The binder, a nanobody, covers a helix, a neighbouring loop and part of a second helix on its target, a class IV aminotransferase from Odoribacteraceae. This surface mixes hydrophobic side chains with charged and polar ones. All structures and outcomes here come from a structural model and are plausible predictions, unverified by experiment.

Target sequence: MNTGRFYKRYIYRFSRFEDIMRESMQFIETIKISEGYPCHLEFHIRRMQETLQSMGMPMPELQAGLFLPPAGLRNGVVKCRVVYDPAGICGVEFAAYRPRVIRALKVVDDDDIVYPYKSADRSMLMKLYEKRGDCDDVLIVKDGFLTDTSYSNVVLSRRGEFYTPDTYLLDGTKRRFLLQQGLIRACPVRVADLYTYDRVYLINAMLDLEDEVAIPVDRIVK

Starting nanobody: QVQLQESGGGLVQPGGSLRLSCAASGSSFRIYPSGWYRQAPGKQREQVATIWSGGSTDYADSVKGRFTISRDNAKNTVYLQMNSLKPEDTAVYYCNALILTSSGLFKFSWGQGTQVTVSS

The two are predicted to dock like this:
């Protein structure tokens, strides 16, 4: 699935031996760089710390320069992808950001799906994504409640109010930011109630609510 | 280089209140989001409250409505007001801040911890 392309890559490697033995324990932070500056960097660094703490591991010290894009990528919106594990930063990649066009979502059920930390192993999400049929992505339902798409949290609008599932798979940095600003409200959203809403907005580190990447509920296929 | 010093812990009866303080000292640094964590015997350290650089806050579900985090930037001090304390709030409380050092490193700084004991 191609949502963008990486045109330039800069790789930093700090720990090698243990990385090879533990590749399934790698995690990702996707950071929006706007006009050369990282957005919401504190949320990303705090999430890294929380992820490692859940495994009983300390947070490594990070050079602030890791988030400085190369000179040719300091204008516009750039995607910074950080891969890390308990031993440190495995790699940092920068690419010009090209948003995906999402017009329709396919509802898929998976009561066993878990993705509580942003693991570099996305195989379970990709298996669900492949069930999208003619739609552009999936809207994942767990135990009868909405969760996430394959790459975003969701926000549902109804009568000028904004709601986000409290049954998310991943506690996204943008989701946390919007909740803390009081711009959206967390609640359970049953799939049975989906069509009582107007639109489903997609949010992630690269997608703000005001970008209006949103799908009318009549374009969400059960 | 940056030191975090907690104070305000102690013994309190159920239903009581305590106010924890975390003062930051040191030079040539920036302090980003600060928070309180706690660790009860035999348990993992857990998040209690975070205050972000823009002033917004979040809380663990177990303390919402009872605890309030706040910050005084002029004093480089973060507070945790703990009301309606319960025996399950008994733990060592640690403050934590994300620091950008003068050498360009992001690191988390932890205080030494302050004991809170809720018992009749």
């Amino acid at each position: 699935m191609n949502t963008g392309r990486f045109y330039k890559r800069y790789i930093y490697r700090f720990s090698r031996f243990e990385d090879i033995m533990r590749e399934s324990m790698q995690f990702i932070e996707t950071i929006k760089i706007s006009e050369g500056y990282p957005c919401h960097l504190e949320f990303h660094i705090r999430r890294m710390q929380e992820t490692l703490q859940s495994m009983g591991m300390p947070m490594p010290e990070l050079q602030a320069g890791l988030f400085l894009p190369p000179a040719g990528l300091r204008n516009g919106v750039v995607k910074c992808r950080v891969v890390y594990d308990p031993a440190g930063i495995c790699g940092v990649e920068f690419a010009a950001y090209r948003p995906r066009v999402i017009r329709a979502l396919k509802v898929v059920d998976d009561d066993d799906i878990v993705y509580p930390y942003k693991s570099a192993d996305r195989s379970m999400l990709m298996k669900l994504y492949e069930k999208r049929g003619d739609c552009d992505d999936v809207l994942i339902v767990k135990d009868g409640f909405l969760t996430d798409t394959s790459y975003s949290n969701v926000v549902l609008s109804r009568r000028g109010e904004f709601y986000t599932p409290d049954t998310y798979l991943l506690d996204g940095t943008k989701r946390r930011f919007l909740l803390q600003q009081g711009l959206i409200r967390a609640c359970p959203v049953r799939v049975a109630d989906l069509y009582t809403y107007d639109r489903v907005y997609l949010i992630n580190a690269m997608l703000d609510l005001e970008d209006e990447v949103a799908i009318p509920v009549d374009r969400i296929v059960k | 280089q940056v030191q975090l010093q907690e104070s305000g812990g102690g013994l309190v009866q159920p239903g009581g209140s305590l106010r924890l303080s975390c003062a930051a000292s040191g030079s040539s640094f920036r302090i980003y989001p600060s928070g309180w964590y706690r660790q009860a015997p035999g348990k993992q350290r857990e998040q209690v409250a975070t205050i972000w650089s823009g002033g917004s806050t979040d809380y663990a579900d177990s303390v919402k409505g009872r605890f309030t985090i706040s910050r005084d930037n002029a004093k480089n001090t973060v507070y945790l007001q703990m009301n309606s304390l319960k025996p399950e709030d008994t733990a060592v409380y640690y403050c934590n801040a994300l620091i950008l050092t003068s050498s360009g490193l992001f690191k988390f700084s932890w205080g030494q911890g302050t004991q809170v004991t809720v018992s009749s």

Numbering is sequential along each chain, not by an antibody scheme. The binder's CDR3 loop runs beside target residues Glu61 to Ala64, CDR1 meets target Glu42 and Arg46, and CDR2 reaches across to target Arg176 and Gln180. Each mutant is built on, and compared with, the best design so far, called the reference.

Is S53K/L100V tolerated without loss of affinity? No, predicted affinity falls. In the reference, binder Ser53 hydrogen-bonds to target Glu42, while binder Leu100 only grazes target Ala64. Lysine could in principle pair with the glutamate, but the mutant has no reliable pose to show this, and neither mutation can be blamed alone.

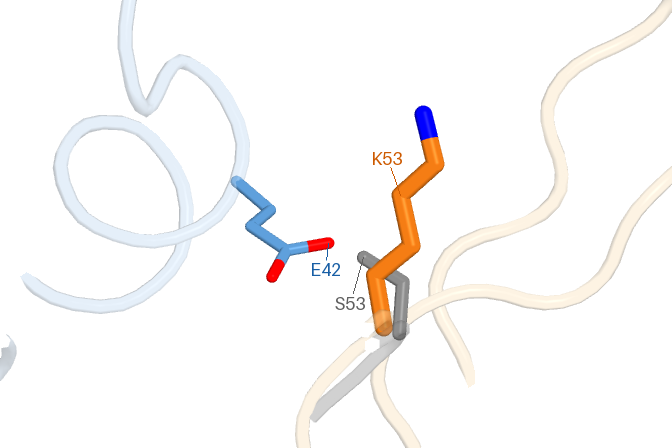
S53K overlaid on the reference pose near target Glu42, with the old side chain gray, the new one orange and target residues blue. These views use one predicted model apiece and draw its polar contacts as dashes; the text goes by what most predictions agree on, which may be fewer bonds.

Will G104T/K107G let the binder engage the target more strongly? No, less strongly, by prediction. Binder Gly104 shares a backbone hydrogen bond with target Ala64, and binder Lys107 forms a salt bridge with target Glu61. The mutant's placement is uncertain. Removing the lysine's charge is a plausible cost, though threonine may contribute.

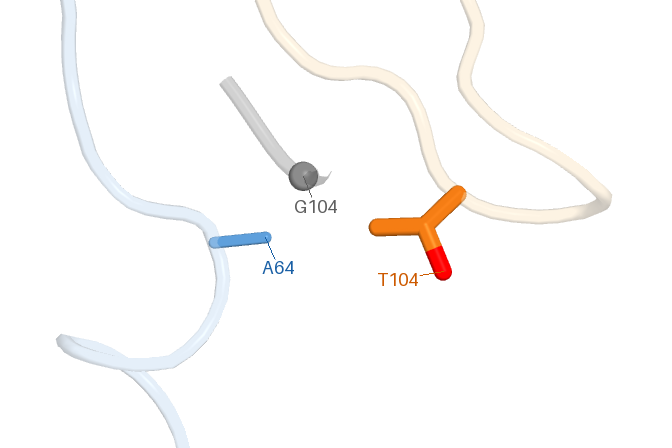
G104T overlaid on the reference pose beside target Ala64.

Is it true that L105Q leaves binding unaffected? No, binding is expected to drop. Binder Leu105 lies against Glu61, Leu62 and Gln63 of the target loop. Glutamine's contacts cannot be assigned, but the result suggests that a nonpolar side chain suits this spot despite its polar neighbours.

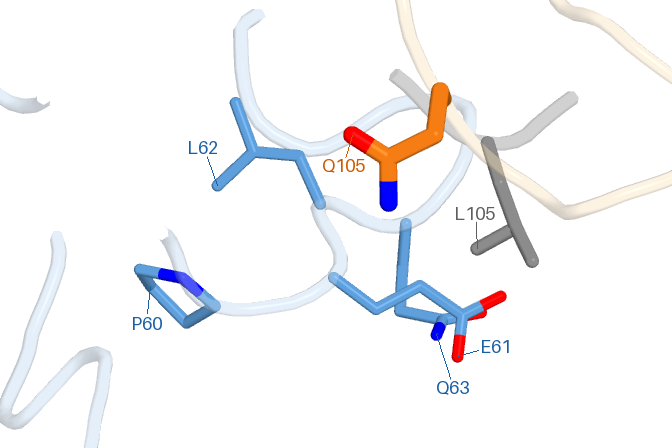
L105Q with target Pro60, Glu61, Leu62 and Gln63.

Would F106V bind better or worse than the reference? Worse, the model predicts. Binder Phe106 nestles among target Leu41, Ile45, Leu62, Ala64 and Phe67, and its backbone hydrogen-bonds to that of Leu62. Valine yields no dependable pose and is probably too short to fill this hydrophobic patch.

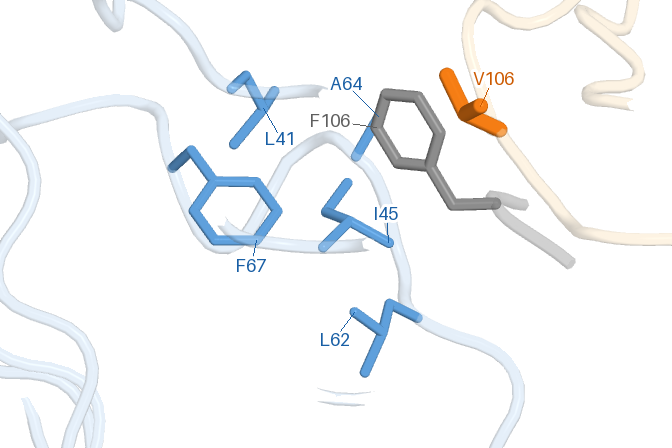
F106V overlaid on the reference pose among target Leu41, Ile45, Leu62, Ala64 and Phe67.

Is L105V/F106N likely to harm binding? Yes, harm is predicted. The pair shortens the binder side chain lying along the target loop and replaces the ring in the hydrophobic patch with a polar amide. Both could cost nonpolar contact, but their shares are unknown and the new arrangement is unresolved.

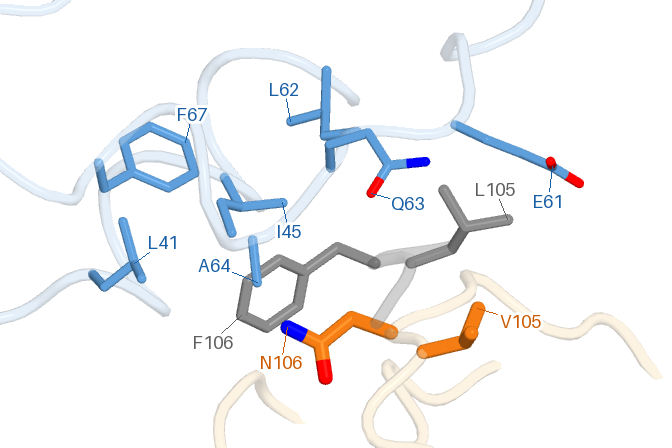
L105V/F106N overlaid on the reference pose near target Leu41, Ile45, Glu61 to Ala64, and Phe67.

Is T57N/F108H a gain or a loss for binding? Seemingly a loss, as modelled. Binder Thr57 has no lasting target contact, whereas binder Phe108 rests against target Ile45, Arg46, Gln49 and Met59. The smaller, more polar histidine is the likelier cause, although the pair does not isolate it and gives no trustworthy pose.

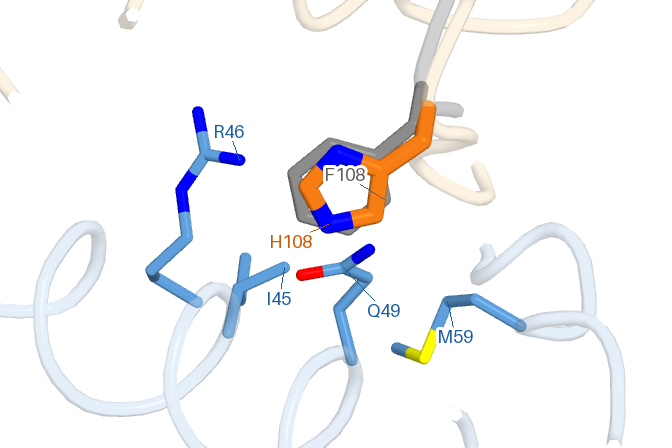
F108H overlaid on the reference pose near target Ile45, Arg46, Gln49 and Met59.

Can the binder take Y32E without losing affinity? No, computed affinity declines. Binder Tyr32 in CDR1 only brushes target Glu42, and the mutant cannot be placed reliably, so contacts explain little. Repulsion between the two glutamates is one possibility.

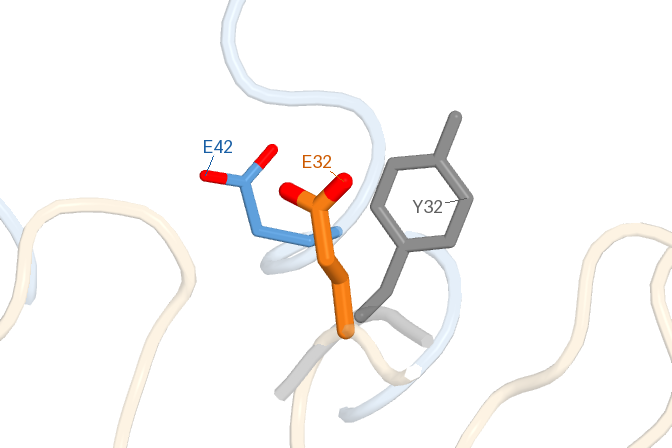
Y32E beside target Glu42.

Will T57H/D58W strengthen the binder's hold? No, a weaker hold is predicted. Binder Asp58 makes a salt bridge with target Arg176 and a hydrogen bond with target Gln180. Bulky, uncharged tryptophan cannot keep that bridge, which may explain the loss. The new contacts are unknown, and histidine at position 57 may also matter.

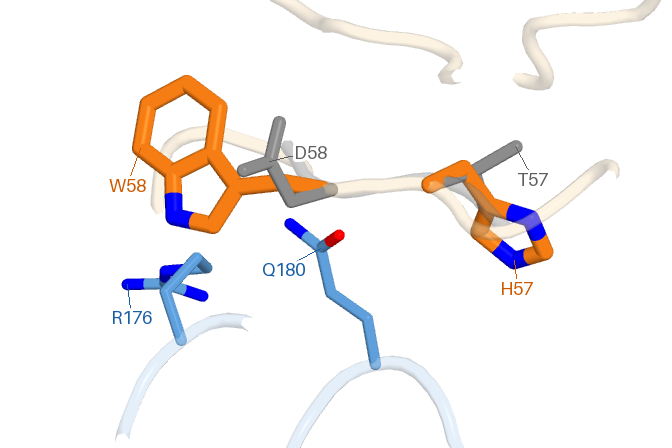
T57H/D58W overlaid on the reference pose near target Arg176 and Gln180.

Does L98M/F106W leave binding as it is? No, modelled binding drops. Binder Leu98 and Phe106 both touch target Ile45. Their replacements remain hydrophobic, yet no convincing pose emerges, which hints that shape matters too. Tryptophan may be too large, or flexible methionine may fit less well.

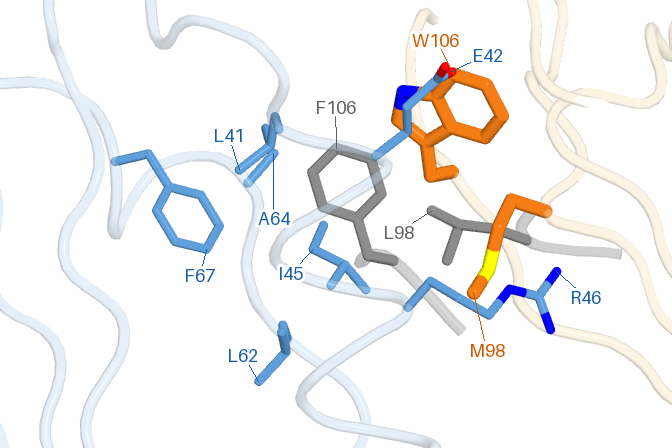
L98M/F106W overlaid on the reference pose, with target residues including Leu41, Ile45, Leu62 and Phe67.

Would G104L bind better or worse than the reference? Better, by prediction, and it becomes the new reference. Binder Leu104 keeps glycine's backbone hydrogen bond to target Ala64 and adds no contact, while binder Asp58 loses its close fit against target Gln180. These contacts do not explain the gain. Replacing glycine may stiffen CDR3 in a useful shape.

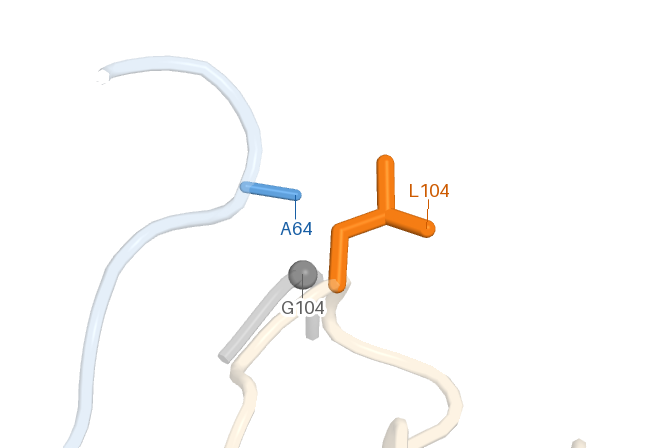
G104L beside target Ala64.

Is N96Y/F106D likely to be harmful? Yes, the predicted loss is large. In the reference, binder Asn96 hydrogen-bonds to target Arg46, and binder Phe106 occupies the hydrophobic patch. Burying an aspartate there should be costly, and tyrosine may crowd the arginine. With both changed and no settled pose, these remain inferences.

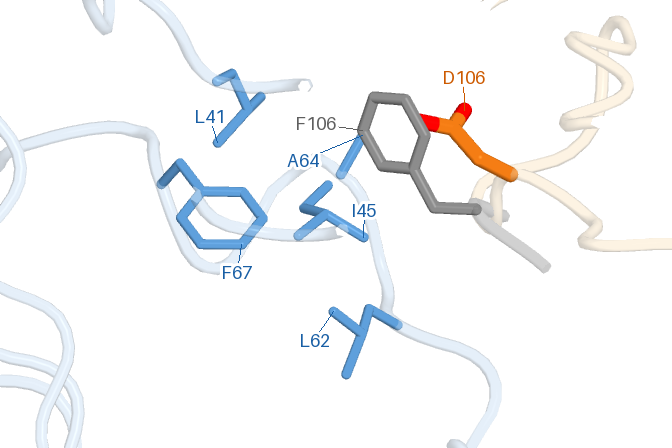
F106D overlaid on the reference pose among target Leu41, Ile45, Leu62, Ala64 and Phe67.

With binder Leu104 in place, is F106V a gain or a loss? A large loss, according to the model. The reference's ring contacts target Leu41, Ile45, Ala64 and Phe67, and the valine mutant again lacks a credible pose. The nearby leucine apparently cannot compensate for the missing ring.

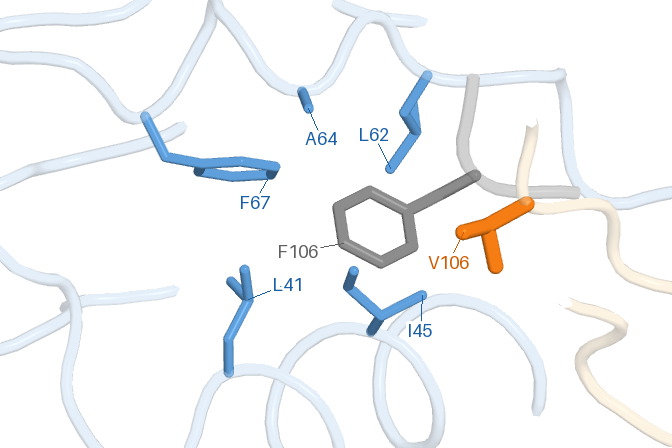
F106V overlaid on the Leu104 reference's pose among target Leu41, Ile45, Leu62, Ala64 and Phe67.

Is F106L tolerated without loss of affinity? No, affinity is expected to fall. Leucine offers the same target patch more nonpolar surface than valine, which may explain its milder loss on this reference. Its placement is still uncertain, and the patch seems to prefer phenylalanine's size and flat shape.

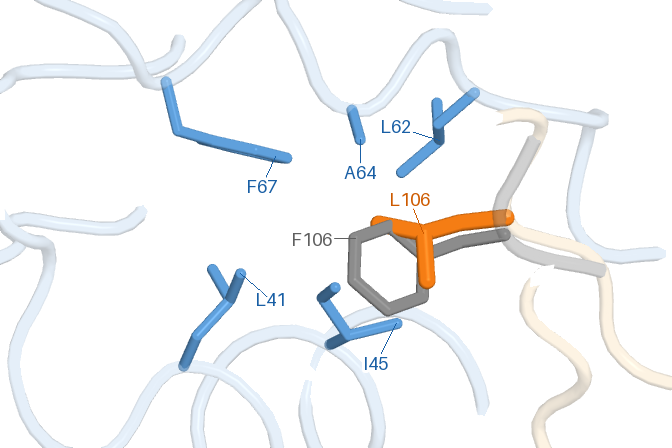
F106L among target Leu41, Ile45, Leu62, Ala64 and Phe67.

Will P33L/D58E let the binder engage more strongly? Yes, far more strongly in the prediction, and both mutations are carried forward. Binder Pro33 touches target Glu42 and makes a backbone hydrogen bond to target Arg46. Leu33 lies against both, and its backbone bonds to Glu42 instead. Binder Glu58 keeps aspartate's salt bridge to target Arg176 and hydrogen bond to target Gln180, and also fits closely against both.

Target Arg46 meanwhile trades its hydrogen bond with binder Asn96 for one with binder Thr50 and loses contact with binder Phe108, while binder Trp52 reaches target Arg176. Longer side chains of similar chemistry may fill the interface better, but neither mutation can be credited alone.

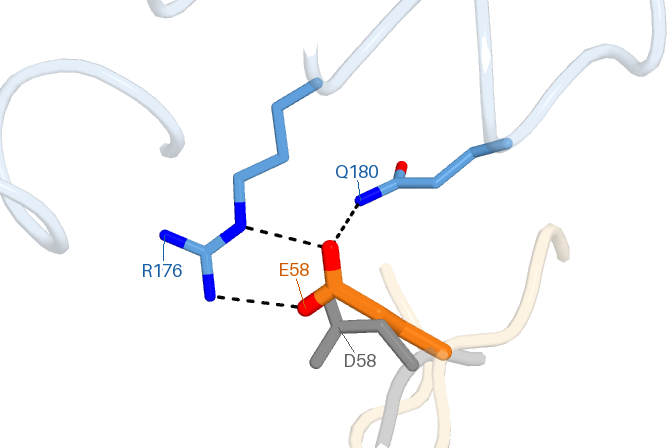
D58E with target Arg176 and Gln180.

Is it true that W52F/L98I leaves binding unaffected? No, predicted binding rises, and this mutant becomes the reference. Binder Phe52 retains tryptophan's contact with target Glu42, Phe43 and Gln180, but gives up Arg46, Arg176 and the hydrogen bond to Gln180. Binder Ile98 touches target Ile45 and Arg46, where leucine touches Glu42 and Ile45.

Elsewhere, binder Tyr32 gains a hydrogen bond to the backbone of target Glu42, and binder Tyr37 switches its bond from target Arg46 to Glu50. Binder Ser53 and Glu58 lose hydrogen bonds to target Glu42 and Gln180, respectively. The gain may reflect this overall resettling, and it belongs to the pair.

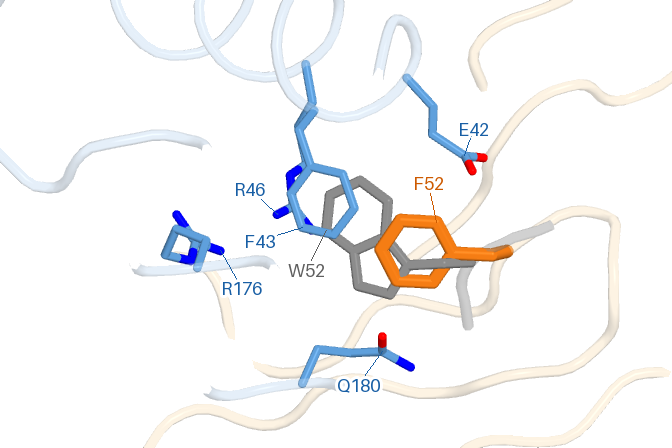
W52F with target Glu42, Phe43, Arg46, Arg176 and Gln180.

Would F52Y/S53K bind better or worse than the reference? Worse, as computed. Binder Tyr52 keeps phenylalanine's partners and adds a hydrogen bond to target Arg46. Binder Ser53 skims target Glu42, whereas Lys53 finds no steady partner. Other contacts shift both ways: binder Leu33 gains contact with target Glu42, for example, while binder Thr57 loses a backbone hydrogen bond to target Gln180. S53K appears in two losing mutants but never alone, so it is only a suspect.

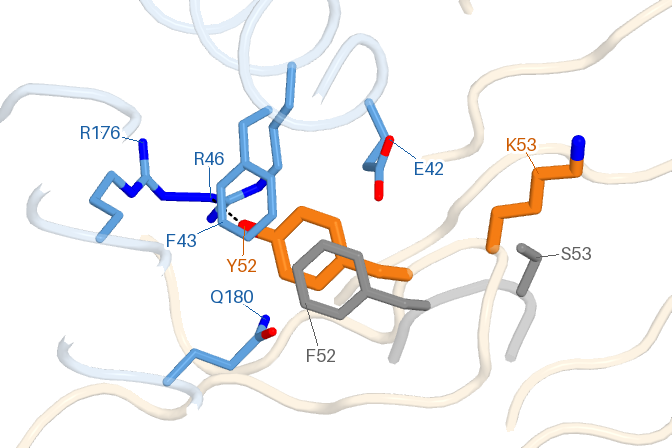
F52Y/S53K with target Glu42, Phe43, Arg46, Arg176 and Gln180.

The best design overall carries P33L/W52F/D58E/L98I/G104L. It is predicted to bind far better than the starting nanobody, and its interface is modelled with confidence.

Final sequence: QVQLQESGGGLVQPGGSLRLSCAASGSSFRIYLSGWYRQAPGKQREQVATIFSGGSTEYADSVKGRFTISRDNAKNTVYLQMNSLKPEDTAVYYCNAIILTSSLLFKFSWGQGTQVTVSS

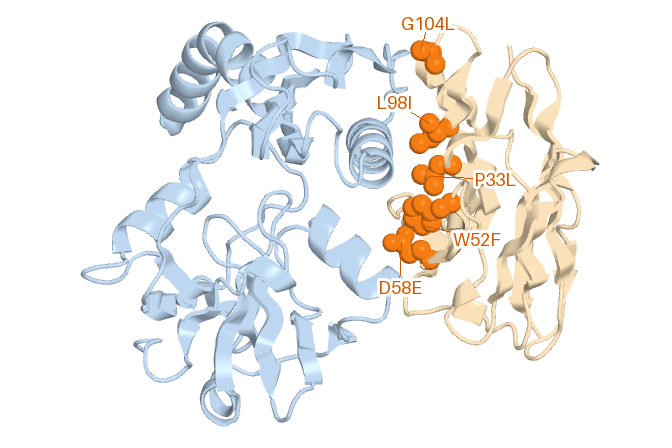
The final complex, with the target pale blue, the binder pale orange and side chains that differ from the start as orange spheres.

The predictions favor a binder whose CDR3 pairs its backbone with target Leu62 and Ala64 and covers the adjoining hydrophobic patch. Phenylalanine at binder position 106 is the best-supported preference, with leucine at 105 along the target loop and leucine rather than glycine at 104. Binder Lys107 opposite target Glu61 and binder Phe108 against target Ile45 and Met59 also appear worth keeping, though that evidence comes from paired mutations.

Along the helices, the predictions favor binder Leu33 together with Glu58, whose acidic side chain bridges target Arg46 and Arg176 in the final model. They also favor aromatic Phe52 together with branched Ile98, and tyrosine over glutamate at binder position 32. They disfavor smaller side chains at 106 and glutamine at 105. Less certainly, they disfavor polar residues or tryptophan at 106, lysine at 53, and removal of the charges at 58 and 107.